# Editing a nanobody against a DEAD/DEAH box helicase

The target is a DEAD/DEAH box helicase from Limosilactobacillus.

Target sequence: MYQLRDYQQETVDNIYKSIRQGHHSIMVQQPPRTGKTVIMADIARRATAKGNRIIFIVHRQEIVEQVIKTFKNNDVDMNLAQIGMVQTFTRHIDKLKPPAIIFVDEAHHALAETYRRILDGFPKAYKLLFTATPYRLNGKGFTDVADDLITGKSVPWLIKHSFLAPVDYYAPSQIDISKLRTKSTGDFSCLLYTS

Starting nanobody, numbered sequentially: QVQLQESGGGLVQPGGSLRLSCAASGRIFGAIRMSWFRQAPGKEREFVATARVRNGDTFYADSVQGRFTVSRDNAKNTVYLQMNSLKPEDTAVYYCAILIFRPDGQLEYYWGQGTQVTVSS

Backbone model:
């Protein structure tokens, strides 16, 4: 079972604070490789320990297997977890058991009709929408799917505190020319979307 | 430039009913939800109920579930709170709030002045 780092625990605490303020659909933005799945596993463990069902929606099959492994390693009650691809859930939405929480990884997909069907099909469920993609958070689609935004620690902060290596996430050209002059960094920003 | 006007508060006997109204005006583009919060003396402000602007979905605090009903009139940008089966512990200042997604990407609550609800024999 993974132990949460302090910044991950802060994210969990902020999610629960948002829920206490009456938010039901929360966008959580964090850079890739910051342990988003471990945060979701901690929440899922606590929810399933109380007998609550969860759904975890992914866009790609290889992510399903990673999530299952992480959830098992974090003591999630897998009898209460429905983890799968969005297309599978959409085809059989009438057979899904109602969850208390729906997790969406790569939440920039949450605007797609197939995701919206599942999310709107369980209006009582809390929606936790995890993404590394800040671009879509400023777009029109955000207000369609979310009613809060929780932003994790910045990439510079994570480098400063040794949670990320500097080579892992700099974009090659846009705003970081001065940083490239002072740091040995690679073009990591394209990889932030795939974890 | 968001203005919220609450009305409908007052004194009521236990078991009674009140209906609160809140009209929103001004620059409400990007509104996500219209909500009711309350604050009793000596306590923190707490969530009561909300109606989501996009689709009208409603959510309630456990303490009011089944007794309170929130609804919205889209044409008037007005949210209502029907409070039934009122109890002394429902005594509070009730605040209307609107959550707006600003163009700069920040979420912001705008608050009304509040209306007093007192449940007393």

All structures and binding effects here are computed predictions, untested by experiment.

## R33H/F101S

Q: Any binding penalty from R33H/F101S?

A: Yes, a large predicted one. In the starting nanobody, R33 in CDR1 forms a salt bridge with target D147 and hydrogen bonds to the backbone of target Q21 and G22. F101 in CDR3 rests against target L137, N138 and T143. The variant cannot be placed reliably. Trading a hydrophobic ring for a small polar serine may be costly, but neither edit is isolated. The starting design remains the incumbent, the best so far.

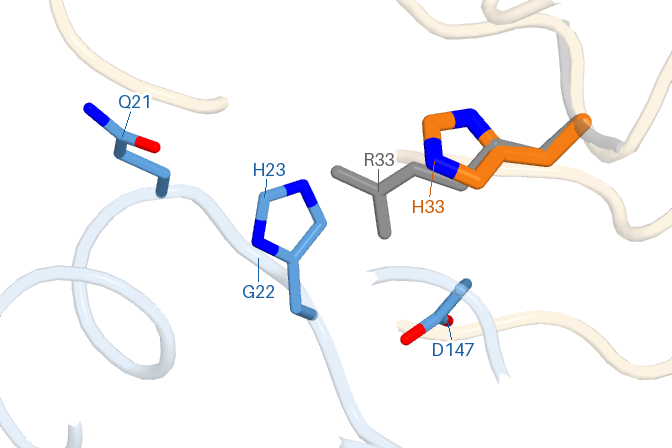
R33H overlaid on the earlier pose, with the old side chain gray, the new one orange, and target Q21, G22, H23 and D147 blue. Throughout, dashed lines are the polar contacts of just the one model drawn; the discussion ignores those that don't recur across predictions.

## I32K/L99K

Q: If the incumbent acquires I32K/L99K, which way does binding move?

A: Sharply downward, the prediction says. Binder I32 in CDR1 touches target T143 and D147, and L99 in CDR3 meets the same aspartate. Lysines look reasonable near an acid, yet no dependable binding mode emerges. Position 32 may need its compact hydrophobic shape. Neither edit is kept.

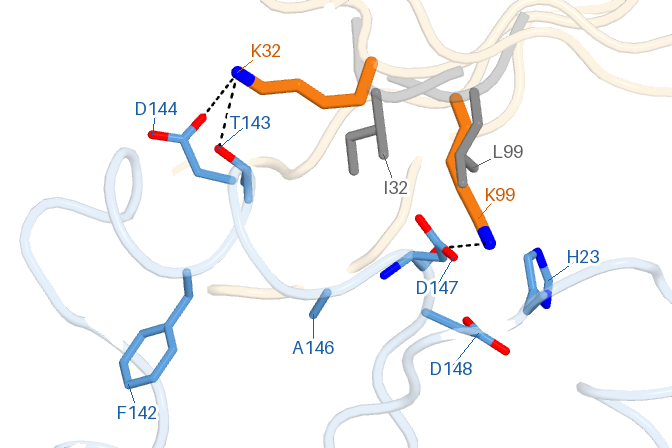
I32K/L99K beside target T143, D147 and D148.

## F59W/L99R

Q: Is binding preserved in the F59W/L99R design?

A: Preserved and improved, as modeled. Binder L99 simply leaned on target D147, whereas R99 hydrogen bonds to that residue's backbone and forms a salt bridge with target D148. In CDR2, W59 keeps the contact with target H24 and adds a hydrogen bond to the backbone of target P123. Arginine plausibly suits this acidic patch, though either edit could supply the gain. Both enter the incumbent.

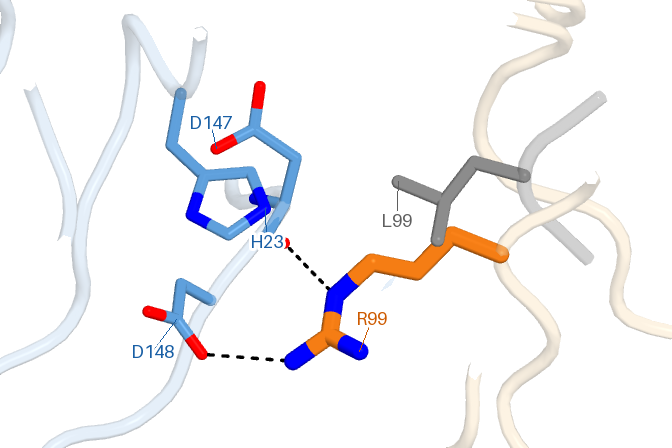
L99R with target H23, D147 and D148.

## F101L/G105Y

Q: Does F101L/G105Y carry a binding penalty?

A: None is predicted, and no bonus either. Binder L101 retains phenylalanine's contacts with target G139, F142 and T143 but loses N138. Further along CDR3, Y105 reaches target Y135 and the L137 backbone, where glycine made no lasting contact. Gains and losses may cancel, and the incumbent stays.

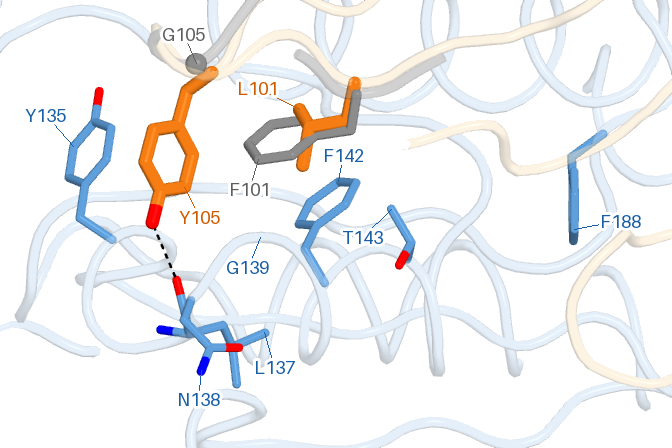
F101L/G105Y among target Y135, L137, G139, F142 and T143.

## R52Y/Y109V

Q: Suppose the incumbent takes on R52Y/Y109V. Where does binding go?

A: Far downward, by prediction. R52 in CDR2 pairs with target D147 and bonds to the T143 backbone, while Y109 in CDR3 lies against target H23 and hydrogen bonds to it. Tyrosine lacks arginine's charge, and valine has neither ring nor hydroxyl. With no trustworthy structure for the variant, the cause stays open. Both edits are dropped.

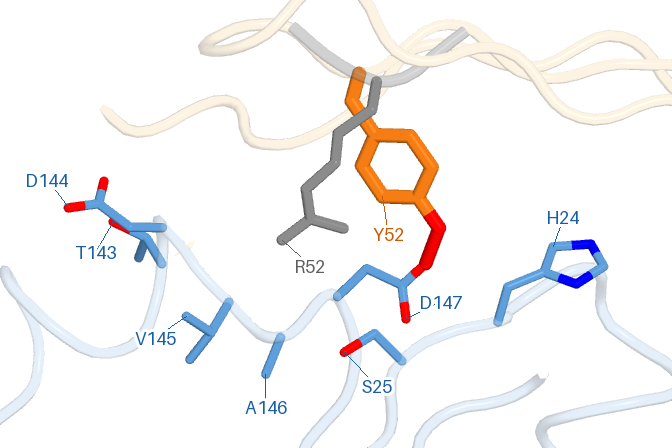
R52Y near target T143, A146 and D147.

## F101Y

Q: Does binding hold up with F101Y?

A: No, predicted binding is reduced, so the incumbent keeps F101. The tyrosine gains a hydrogen bond to the backbone of target L137 but gives up contact with target F142, as does binder I32. This suggests that nonpolar packing matters more here than an added polar bond.

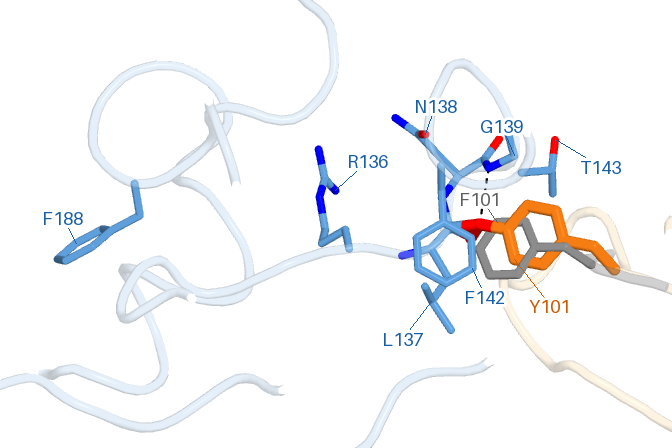
F101Y with target L137, N138, G139, F142 and T143.

## D57L

Q: Any cost to binding from D57L?

A: No predicted cost, and no benefit. D57 in CDR2 only grazes target P123, while leucine settles against it. The nanobody shifts, and its W59 trades a hydrogen bond to the target's P123 backbone for one to H24. It looks like an even exchange, and the incumbent stands.

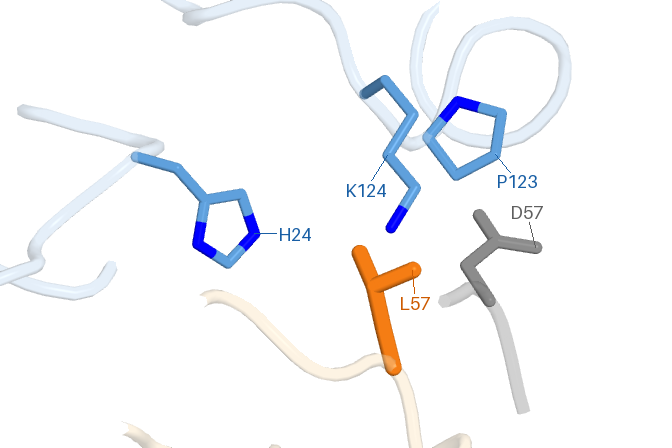
D57L beside target H24, P123 and K124.

## F101I/Y109G

Q: Which direction would binding take with F101I/Y109G?

A: A steep fall is predicted, and the incumbent is unchanged. Isoleucine keeps binder position 101 hydrophobic, which should suit target F142, but glycine removes the whole side chain that meets target H23. That makes Y109G the likelier culprit, although the edits come together and the modeled complex is too uncertain to inspect.

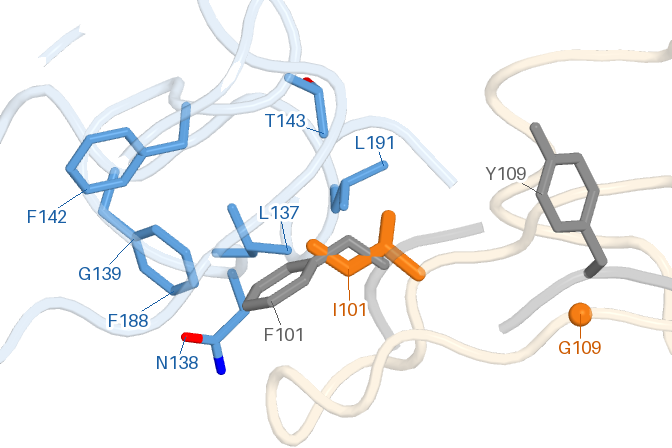
F101I/Y109G, shown with target L137, G139, F142 and T143.

## R33K/R52K

Q: Is binding preserved with R33K/R52K?

A: Yes, essentially preserved in the model. Binder K33 keeps the salt bridge to target D147 and the bond to the G22 backbone, whereas K52 loses arginine's hold on target D147 and T143. The nanobody repositions, with its framework F47 reaching target H24. The salt bridge from position 52 thus seems dispensable in this setting. Neither edit carries forward.

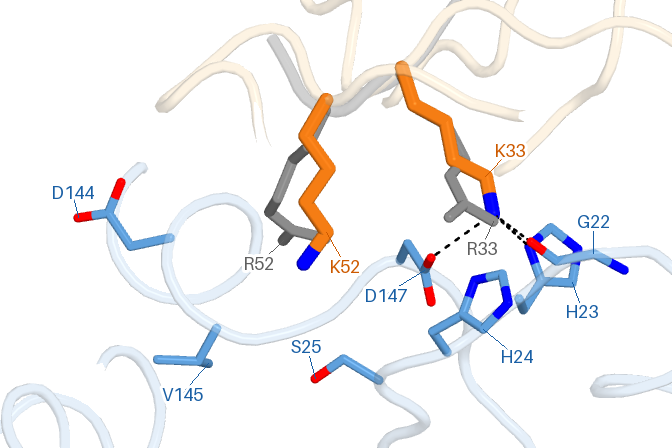
R33K/R52K with target G22, H23, H24 and D147.

## R54S/G105A

Q: Is there a binding penalty for R54S/G105A?

A: Yes, a heavy one is predicted. R54 in CDR2 forms a salt bridge with target D120 and bonds to the D144 backbone. Serine loses both and merely brushes target T143 as the nanobody shifts, while binder A105 hardly reaches target Y135. Losing the long, charged arginine is the likeliest explanation. The incumbent stays.

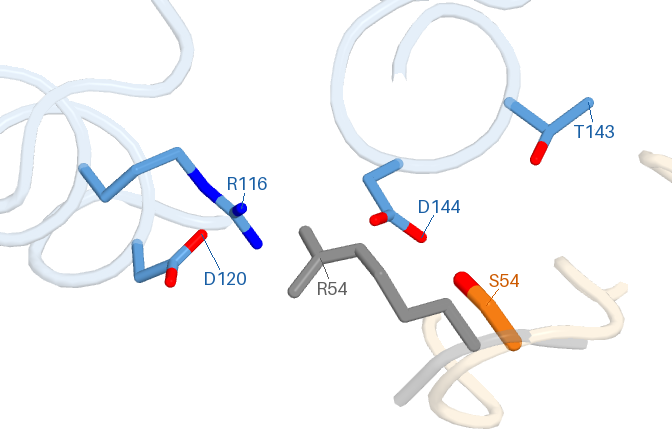
R54S with target R116, D120, T143 and D144.

## T50L/Y109H

Q: If T50L/Y109H joins the incumbent, how does binding respond?

A: It is expected to drop sharply, so both edits are discarded. T50 in CDR2 scarcely meets target G22, and a bulkier leucine might crowd that spot. Histidine at binder position 109 may fail to reproduce tyrosine's reach to target H23. Without a reliable placement, both ideas remain guesses.

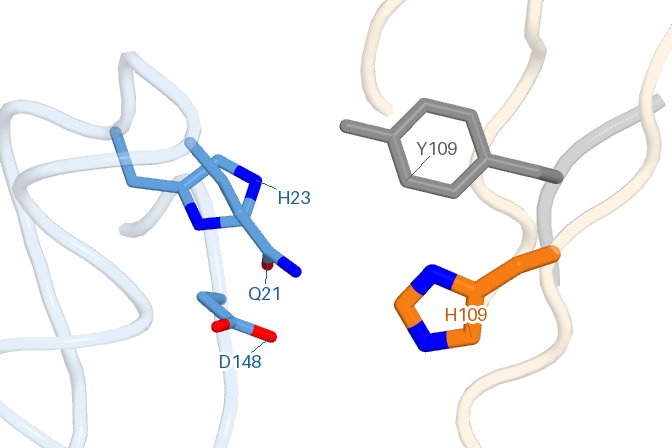
Y109H near target Q21, H23 and D148.

## R33L

Q: Is binding maintained in the R33L design?

A: Maintained and improved, the model predicts, making this the new incumbent. Leucine surrenders the salt bridge to target D147 and the bond to the G22 backbone, yet still rests against D147. Binder W59 switches its backbone partner from target P123 to G22, and binder Y109 gains a bond to the backbone of target Q21. With binder R52 and R99 already engaging the acidic patch, another charge may be redundant, though the contacts do not fully explain the gain.

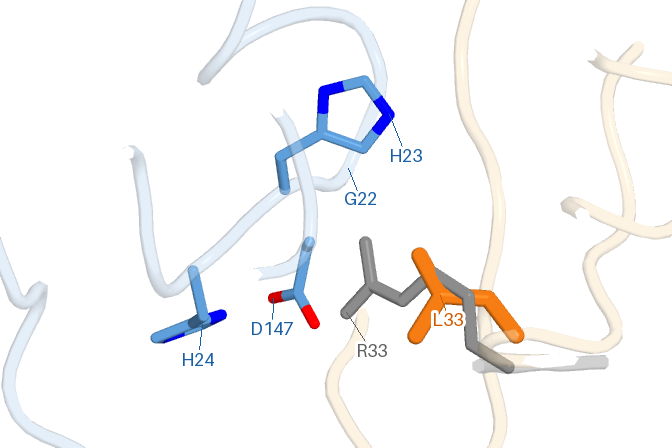
R33L with target G22, H23, H24 and D147.

## R52L/Y109L

Q: Any binding penalty from R52L/Y109L?

A: Yes, a severe predicted penalty, and the incumbent holds. Leucines cannot replace the salt bridge from binder R52 to target D147, or the hydrogen bonds from binder Y109 to target Q21 and H23. No convincing complex emerges, so hydrophobic bulk appears insufficient at one or both positions.

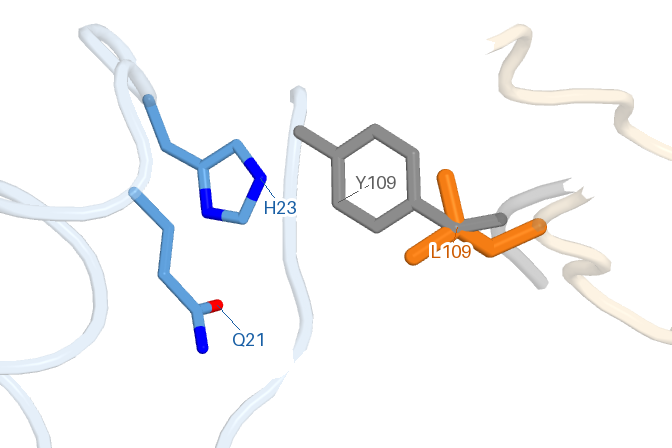
Y109L overlaid on the earlier pose, with target Q21 and H23.

## W59L/Y109K

Q: Where would W59L/Y109K send binding?

A: A long way down, as computed. Binder L59 loses tryptophan's hydrogen bond but still touches target G22 and H24, and adds Y126. Binder K109 abandons target H23 and only skims Q21. The loss at position 109 fits the earlier tyrosine replacements, although W59L could contribute. Neither is kept.

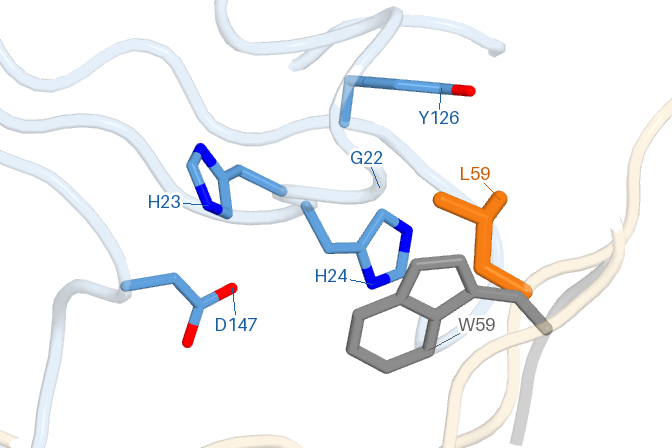
W59L beside target G22, H24 and Y126.

## D57G/R99G

Q: Is binding preserved with D57G/R99G?

A: No, it is predicted to weaken, leaving the incumbent in place. Neither glycine makes a lasting contact. Binder D57 had little to lose, but R99 engaged target H23, D147 and D148, so its removal probably matters more. The nanobody also shifts, moving its R54 salt bridge from target D120 to D144.

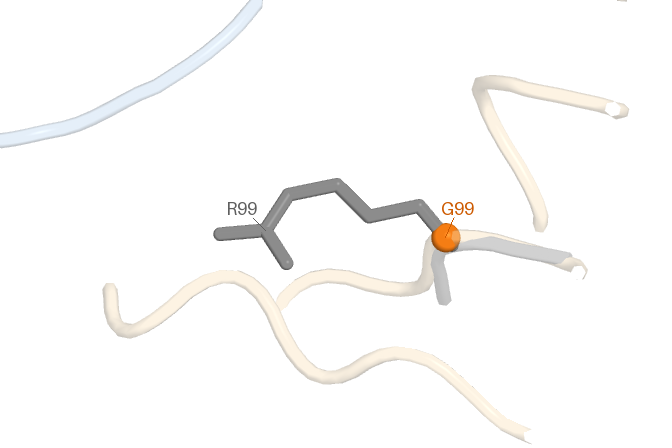
R99G with the old binder overlaid on the new pose and no target residue near enough to draw.

## L107D

Q: Does L107D cost any binding?

A: Yes, the model predicts a penalty, so leucine stays. L107 in CDR3 nestles against target F142 and D148, whereas aspartate holds neither. A negative charge is presumably a poor partner for both an aromatic ring and another acid. Binder F101 also loses touch with target G139.

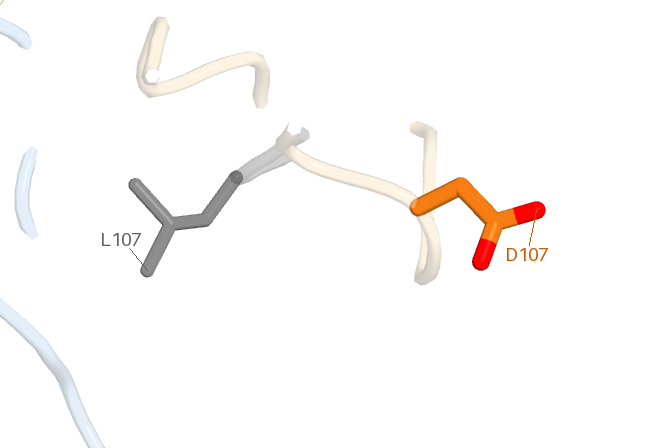
L107D with the old binder placed on the new pose and no target residue within drawing range.

## W59F/F101L

Q: If the incumbent acquires W59F/F101L, which way does binding move?

A: Upward, by prediction, and both edits are kept. Binder position 59 returns to phenylalanine, retaining target H24 while releasing G22. Binder L101 contacts target L137, F142 and T143, where phenylalanine met G139 and F142. Leucine may fit this surface better, but it brought no net gain earlier alongside G105Y, so the credit belongs to the pair in this background.

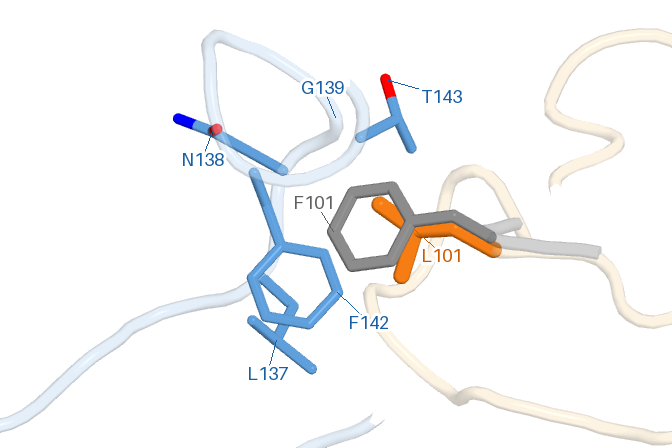
F101L among target L137, N138, G139, F142 and T143.

## The resulting nanobody

The best design carries R33L/L99R/F101L and is predicted, with a confidently modeled interface, to bind far better than the start.

Final sequence: QVQLQESGGGLVQPGGSLRLSCAASGRIFGAILMSWFRQAPGKEREFVATARVRNGDTFYADSVQGRFTVSRDNAKNTVYLQMNSLKPEDTAVYYCAIRILRPDGQLEYYWGQGTQVTVSS

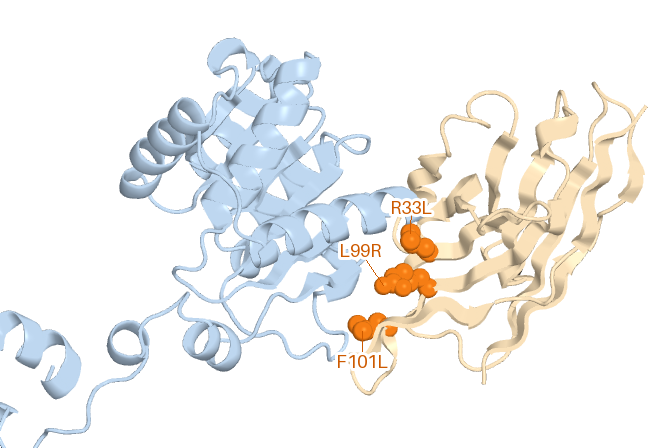
The final complex, with the target pale blue, the binder pale orange and side chains that differ from the start as orange spheres.

## What this target wants

The predictions favor well-placed arginines facing the target's acids: binder R54 at target D120, and binder R99 at target D147 and D148. Binder R52 also pairs with target D147, though one design loses that bridge at no net cost. Charge is not always preferred, since leucine outperforms arginine at binder position 33.

Around those charges, the models favor nonpolar side chains: binder I32 against target T143, L101 and L107 against target F142, F47 against target Q21 and G22, and an aromatic residue at position 59 against target H24. They also favor keeping binder Y109 on target H23. Every design replacing it fares far worse, although each carries a second edit.

The predictions argue against tyrosine at binder position 101 and aspartate at 107. Less directly, they discourage lysine at 32, serine at 101 and shortening the arginines at 54 or 99. An extra hydrogen bond or salt bridge does not by itself promise better predicted binding to this surface.